# Fitting a nanobody to the helices of Yarrowia YALI0F30899p

A glutamate on a helix of the Yarrowia protein YALI0F30899p meets all three binding loops of a designed nanobody at once. Here we follow a series of mutants of that 123-residue binder. Every structure and outcome below is a computational prediction, and none has been tested by experiment.

The target sequence: MTHHKNNNKDNHDDELYIEVYQKYLEKAQRLIDEHKVLVVALSWSDACEEIKTCLQTIKGELEPFYLELDKEEAMDRVELQKAFVEITSSNAIPSVFVKGKHIGSGEEVMELFHDKKLSEVLAKAGVELPK

The starting nanobody: EVQLVESGGGLVQPGGSLRLSCAASGFTISYLTMSWVRQAPGKGLEWIGRIPVNGDTDYNPSLESLVTISRDNSKNTLYLQMNSLRAEDTATYYCARNKPGQPAPGISAIAYWGQGTTVTVSS

Backbone model:
């Protein structure tokens, strides 16, 4: 096994890509911050439909924004998905954010719902819920 | 210009502690997963751990009890705290940046490397 050598000199094209990527990371973060509830979704996914149904049962004006990645232009879809993977350390879809905080994957949110803990988690994240 | 500059290496006695620093410039460390890797003399690269954007650190299980990774985003600086050092921890320690969208553990996800700082654990 050879000693490690720093090959960063050959990474010039990667740095140009990093600048583009950082803009998509900022865009993903703006989407997270701009919506009380953001669901990163696919329009054809049964798991995403399950989340839509689940959130409709919660009293209050959640008004989730469903970012359906499959309906984005191809580059935006690819780069936004990478950005959300970076932000969450997960490739799971759907992915749910509440008041800027990652609540979990669709599977995790459905578990909270079935355990009757989802409304409490939403309240702790800062969502005002009626009695 | 992108740079990762490690510091804090040196000679330490067995059982001692060190904190390594990695000052980053040319990019913002909070936008990407950052990693630490080491290479003992005559050995291959050994992944130590990472801190992803969400801050949930993950470590090589063989080193988990000895190391802590942290960062200070206001200083654009990554840290590696090492405790209870042994002679086998003698190595060059590298700060590293992961490929975008690849917060995964391991060396294959790494895109950019610092020059390294040498730690020698010896009486």
């Amino acid at each position: 096994m050879t000693h490690h050598k720093n090959n960063n000199k050959d990474n010039h094209d990667d740095e140009l890509y990093i600048e583009v990527y950082q803009k998509y990371l900022e865009k993903a973060q703006r989407l997270i911050d701009e919506h009380k509830v953001l669901v990163v979704a696919l329009s054809w996914s049964d798991a995403c439909e399950e989340i839509k149904t689940c959130l409709q049962t919660i009293k209050g004006e959640l008004e989730p924004f469903y970012l359906e990645l499959d309906k984005e232009e191809a580059m935006d879809r690819v780069e936004l998905q990478k950005a959300f993977v970076e932000i969450t350390s997960s490739n799971a879809i759907p992915s749910v954010f509440v008041k800027g905080k990652h609540i979990g994957s669709g599977e995790e949110v459905m578990e909270l719902f079935h355990d009757k803990k989802l409304s409490e988690v939403l309240a702790k994240a800062g969502v005002e819920l009626p009695k | 210009e992108v740079q990762l500059v490690e510091s804090g290496g040196g000679l330490v006695q067995p059982g001692g502690s060190l904190r390594l620093s990695c000052a980053a410039s040319g990019f913002t460390i909070s936008y990407l997963t950052m990693s630490w890797v080491r290479q003992a003399p005559g050995k291959g690269l050994e992944w130590i751990g990472r801190i992803p954007v969400n801050g949930d650190t993950d470590y090589n299980p063989s080193l988990e009890s000895l190391v802590t990774i942290s960062r200070d985003n206001s200083k654009n600086t990554l840290y590696l705290q090492m405790n209870s050092l042994r002679a086998e921890d003698t190595a060059t320690y590298y700060c590293a940046r992961n490929k975008p969208g690849q917060p995964a553990p391991g060396i294959s996800a790494i895109a950019y490397w610092g020059q390294g700082t040498t730690v020698t654990v010896s009486s």

Residues are numbered sequentially along each chain, without an antibody numbering scheme. The glutamate is target E86, and another target helix presents I18, Y21 and L25 to the binding loops, CDR1 to CDR3. Each mutant is made from, and compared with, the best design so far, which we call the parent sequence.

## 1. Y31R

How does Y31R, in CDR1, fare against the target compared with the parent sequence? It is predicted to fare worse.

Binder Y31 lies against target Q22, L25 and E26. Arginine could in principle pair with that glutamate, but the mutant has no reliable modelled pose. A flexible, charged chain may be a poor substitute for a broad ring on this helix.

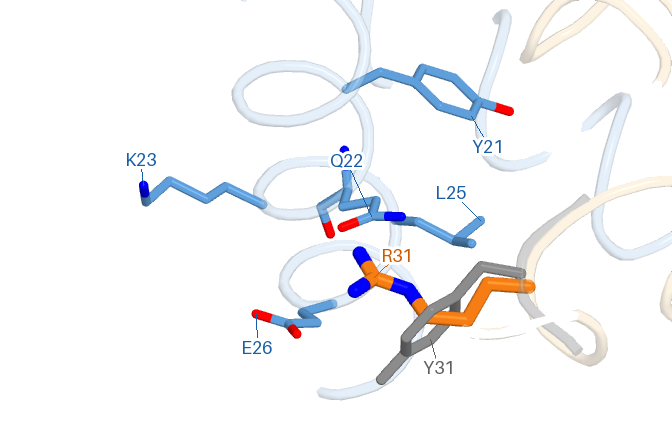
Y31R laid onto the earlier design's pose, with the old side chain gray, the new one orange, and target residues including Q22, L25 and E26 blue. Dashes in these pictures mark polar contacts in a single prediction; some don't hold up in repeat predictions, and the text doesn't count them.

## 2. G101Y/Y112H

Would G101Y/Y112H, both in CDR3, be expected to raise or lower binding? Lower it, most likely.

In the parent sequence, the backbone of G101 hydrogen-bonds to target Y21 and E86, while binder Y112 rests on target N8. The mutant cannot be placed with confidence. A tyrosine may crowd the spot where glycine comes close to the target, though either replacement could be responsible.

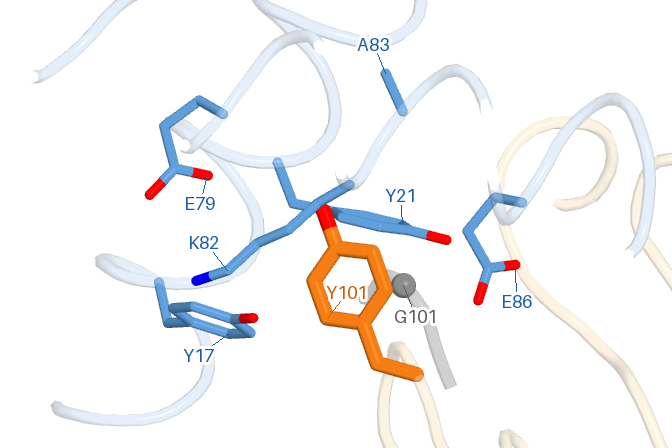
G101Y with target Y17, Y21, K82 and E86.

## 3. T33K

Does T33K, in CDR1, outperform the parent sequence at binding? No, it is predicted to underperform.

Binder T33 hydrogen-bonds to target E86 through both its backbone and its side chain. Lysine offers a complementary charge, yet no convincing pose emerges. This suggests that a short, well-placed hydroxyl suits the glutamate better than a positive charge on a long tether.

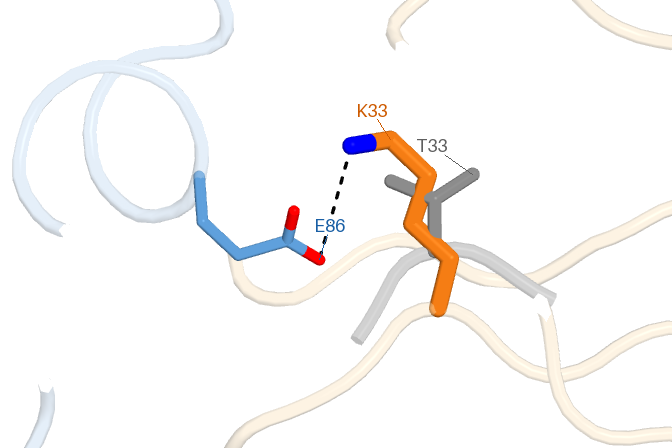
T33K beside target E86.

## 4. L32F

Is the CDR1 mutant L32F a tighter or a looser binder than the parent sequence? Tighter, the prediction says.

Phenylalanine touches the same target residues as leucine, I18 and Y21, and its larger, flat ring plausibly covers this hydrophobic patch more fully. The neighbours adjust too. Target Y21 gains a hydrogen bond from the backbone of binder Y31 and loses the one from G101, while binder P100 loses contact with target I18. L32F joins the parent sequence.

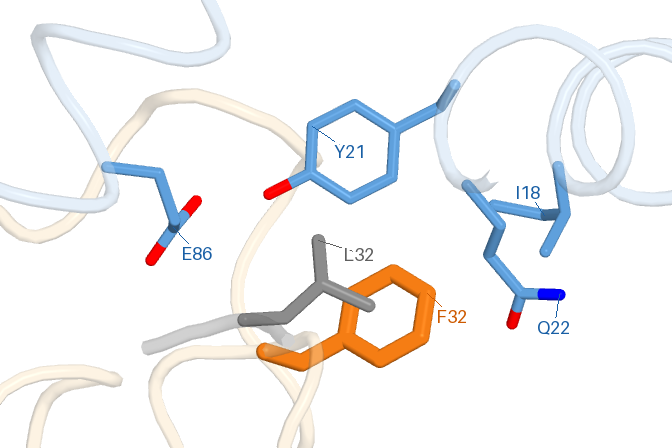
L32F with target I18, Y21, Q22 and E86.

## 5. Y31I/A111Y

Would Y31I/A111Y, spanning CDR1 and CDR3, make the binder better? Probably not; the modelled result is worse.

Isoleucine keeps the backbone hydrogen bond to target Y21 and sits against Y21, Q22 and L25. It loses target E26, which the parent's tyrosine both touches and hydrogen-bonds to. Binder A111 only grazes target N7 and N8, whereas Y111 leans on N11. Binder P100 and P103 also gain contacts with target E86 and N91, respectively.

The added contacts do not translate into a better design. Losing E26 is a plausible cost, but the effect of bulk at position 111 cannot be separated from it.

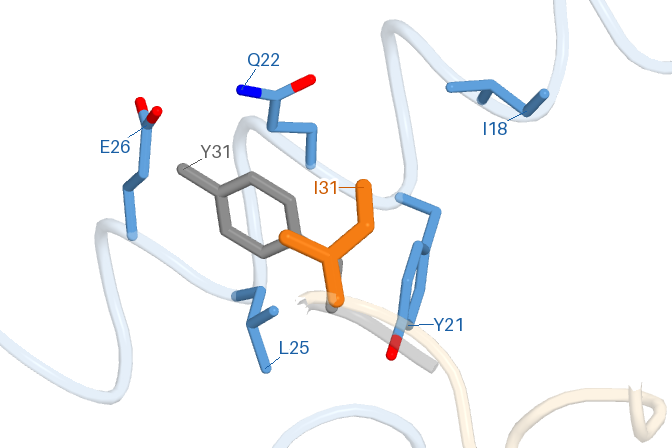
Y31I with target Y21, Q22, L25 and E26.

## 6. F32M

Does F32M improve or worsen binding to the target? It is predicted to worsen it greatly.

Methionine is hydrophobic too, but once it replaces the ring that covers target I18 and Y21, the binder's placement becomes uncertain. With leucine also ranking below phenylalanine, this patch seems to favor a rigid aromatic shape over greasiness alone.

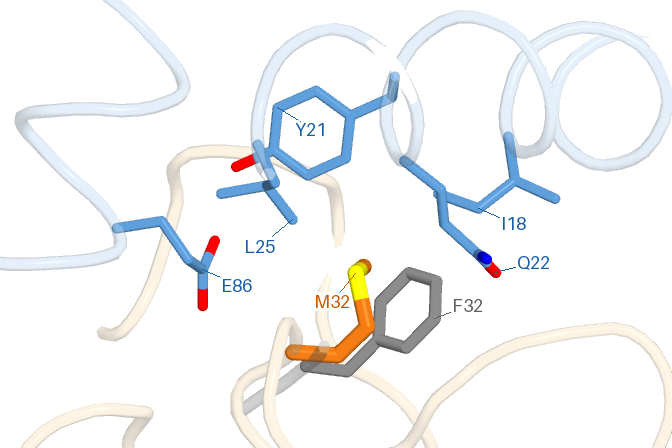
F32M with target I18, Y21, Q22 and L25.

## 7. Y31R/G101K

How does Y31R/G101K compare with the parent sequence? It fares far worse in the prediction.

The pair removes the binder's ring from target Q22, L25 and E26 and adds a long side chain where the CDR3 backbone bonds to target E86. No trustworthy pose results. Y31R is already unfavorable alone in the starting design, so the share owed to G101K is unclear.

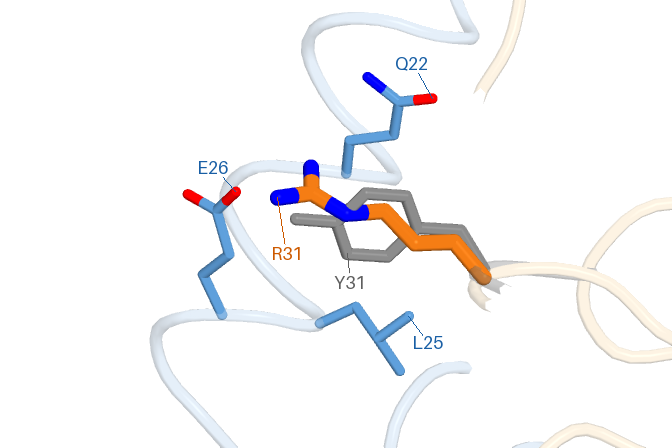
Y31R laid onto the earlier design's pose, with target Q22, L25 and E26.

## 8. F32L/G101L

Should we expect F32L/G101L to raise or lower binding? Lower it, most likely, and by a lot.

F32L undoes the earlier gain against target I18 and Y21, and G101L puts a branched side chain near target E86. The mutant finds no dependable pose. The size of the drop hints that losing glycine adds its own penalty, although G101L is not tried alone on this parent.

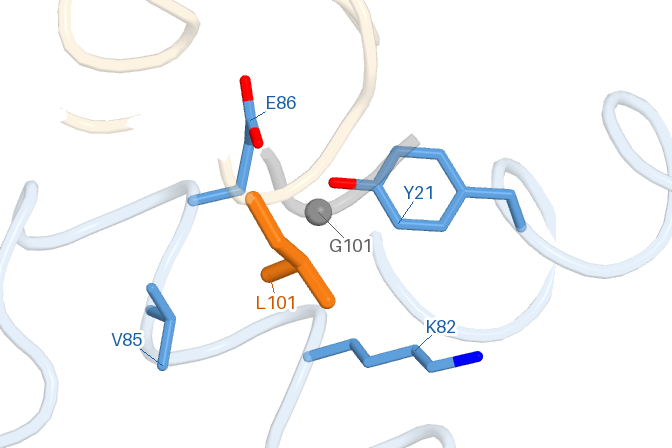
G101L with target Y21, K82, V85 and E86.

## 9. R97K

Does R97K, at the base of CDR3, outperform the parent sequence? No, its computed performance is far poorer.

In this parent, binder R97 merely brushes target I18, and the mutant's pose is unresolved, so these contacts do not explain the drop. The starting design does show R97 in a salt bridge with target E15. Arginine's reach and forked tip may therefore matter in a way that lysine's equal charge cannot replace.

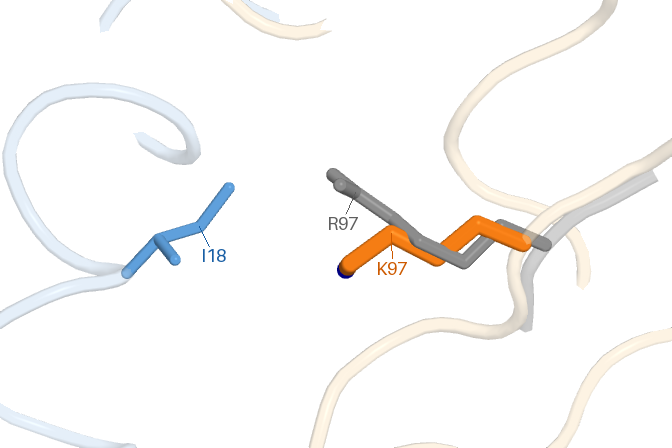
R97K beside target I18.

## 10. G101P

Is G101P a tighter or a looser binder than the parent sequence? Looser, as modelled.

Proline settles against target K82 and V85, but the backbone hydrogen bond to E86 disappears, as expected for a residue with no amide hydrogen. Binder P100 gains a backbone bond to target Y17 and a contact with E86. Binder N54 reaches target I87, and binder P103 leaves target S89. The new contacts apparently fail to repay what glycine provides.

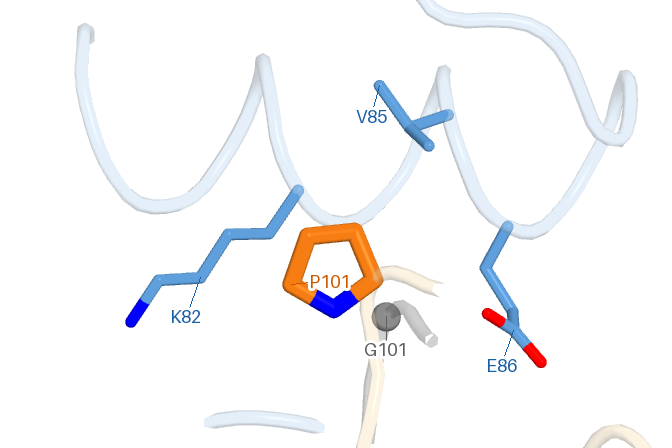
G101P with target K82, V85 and E86.

## 11. V53L

Would V53L, in CDR2, make the binder better? Probably, yes, going by the prediction.

In the parent, valine touches only target E86. Leucine, one carbon longer, keeps that contact and reaches target L25, spanning two helices. Next door, binder N54 gains a hydrogen bond to the backbone of target T88. Both additions plausibly help, and V53L is carried forward alongside L32F.

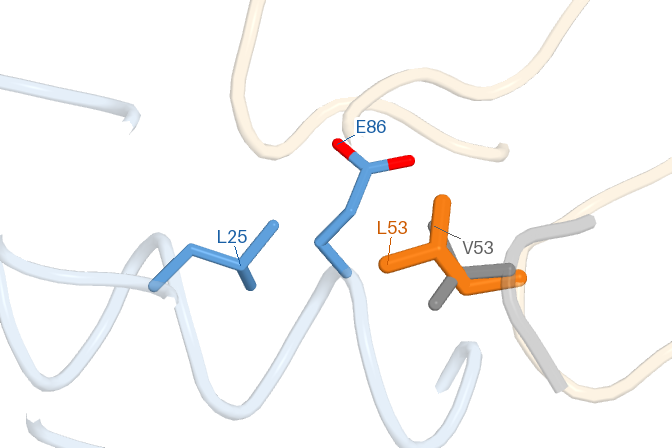
V53L with target L25 and E86.

## 12. P100H/G101I

Does P100H/G101I improve or worsen binding? It is expected to worsen it sharply.

Binder P100 rests on target Y21, and the G101 backbone bonds to target E86. Replacing both leaves no well-defined complex. A rigid proline followed by a flexible glycine may shape a turn that larger residues disrupt, though neither replacement can be blamed individually.

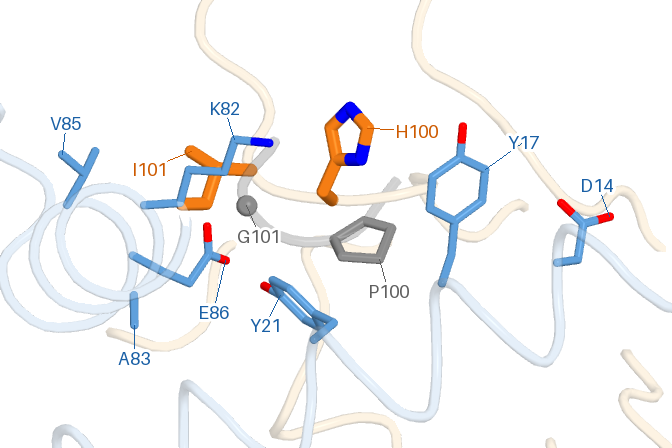
P100H/G101I with target Y17, Y21, K82, V85 and E86.

## 13. K99P

How does the CDR3 mutant K99P fare relative to the parent sequence? It is predicted to fare much worse.

Binder K99 makes only glancing contact with target E86, so lost contacts hardly explain why the mutant lacks a credible pose. Proline restricts the backbone, and placing one directly before binder P100 may bend the loop out of shape.

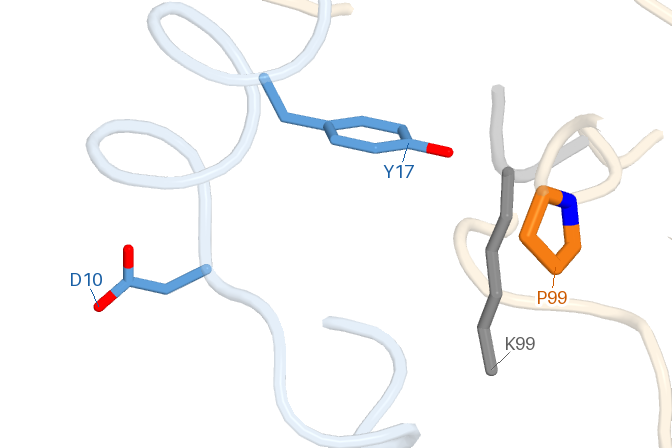
K99P with target D10 and Y17.

## 14. A111G/Y112F

Would A111G/Y112F, at the end of CDR3, be expected to raise or lower binding? Raise it, most likely.

The parent's A111 skims target N8, N11 and D14, whereas G111 makes a backbone hydrogen bond to N11. The ring at binder position 112 shifts from target N11 to N8, and binder P100 regains target I18. Glycine may let the backbone approach more closely while phenylalanine preserves aromatic packing. The credit belongs to the pair, and both enter the parent sequence.

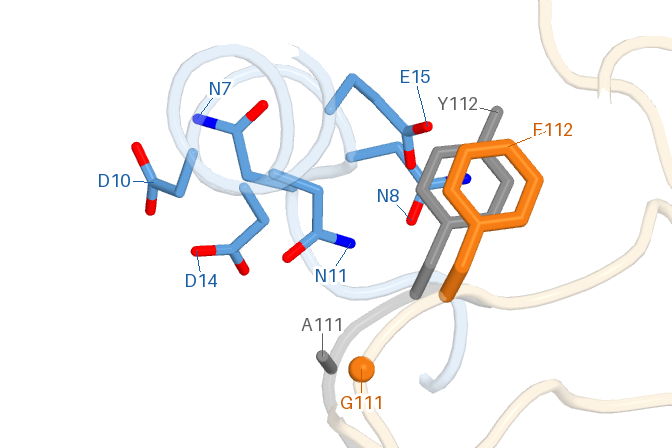
A111G/Y112F with target N7, N8, N11 and D14.

## 15. F112N

Does F112N outperform the parent sequence? No, it underperforms in the prediction.

Binder F112 lies on target N8, while asparagine finds no lasting partner despite the polar surroundings. Three other interactions vanish: binder L45 against target H4, the salt bridge from binder R97 to target E15, and the backbone bond from binder W113 to target N8. The ring seems to steady this whole end of the interface, so F112 stays.

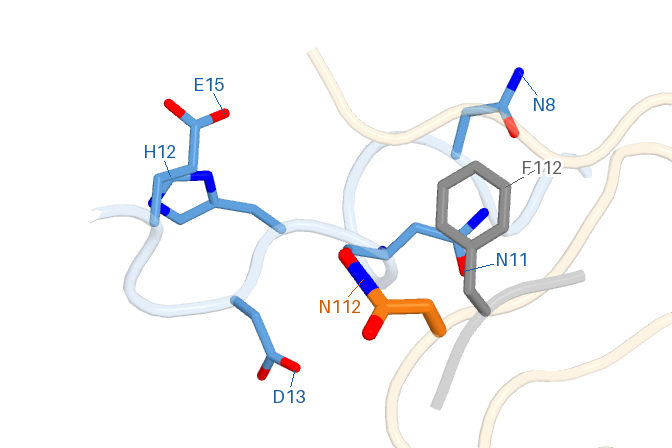
F112N with target N8, N11 and E15.

## What this target wants from a binder

The best design overall is L32F/V53L/A111G/Y112F. It ranks far above the start, and its predicted interface is moderately confident.

Its sequence: EVQLVESGGGLVQPGGSLRLSCAASGFTISYFTMSWVRQAPGKGLEWIGRIPLNGDTDYNPSLESLVTISRDNSKNTLYLQMNSLRAEDTATYYCARNKPGQPAPGISAIGFWGQGTTVTVSS

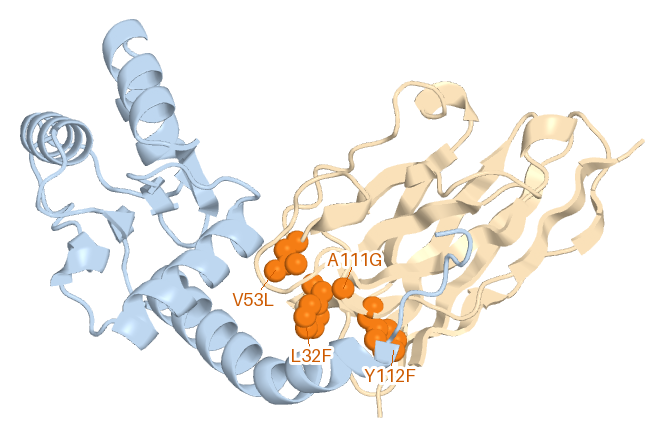
The final complex, with the target pale blue, the binder pale orange, and side chains that differ from the start as orange spheres.

The predictions favor aromatic CDR1 residues along the target's I18 to E26 stretch: tyrosine at binder position 31 for packing and a hydrogen bond, and phenylalanine at 32 over target I18 and Y21. Leucine at binder position 53 links target L25 to E86 and I87. Target E86 itself appears best served by neutral hydrogen-bond donors, namely binder T33 and the backbone of G101, with P100 packed alongside.

Toward the target's N-terminus, the favored binder keeps R97 opposite target E15 and combines G111 with F112 against target N11 and N8. Its framework residues Q39, L45, Y94 and W113 surround target H4, although no mutant probes them.

The predictions argue against placing positive charges at binder positions 31 or 33 just because a glutamate is near, giving up the rings at 32 or 112, shortening R97 to lysine, or putting proline at 99. Every mutant that replaces G101 also ranks lower, though only proline is tried there alone.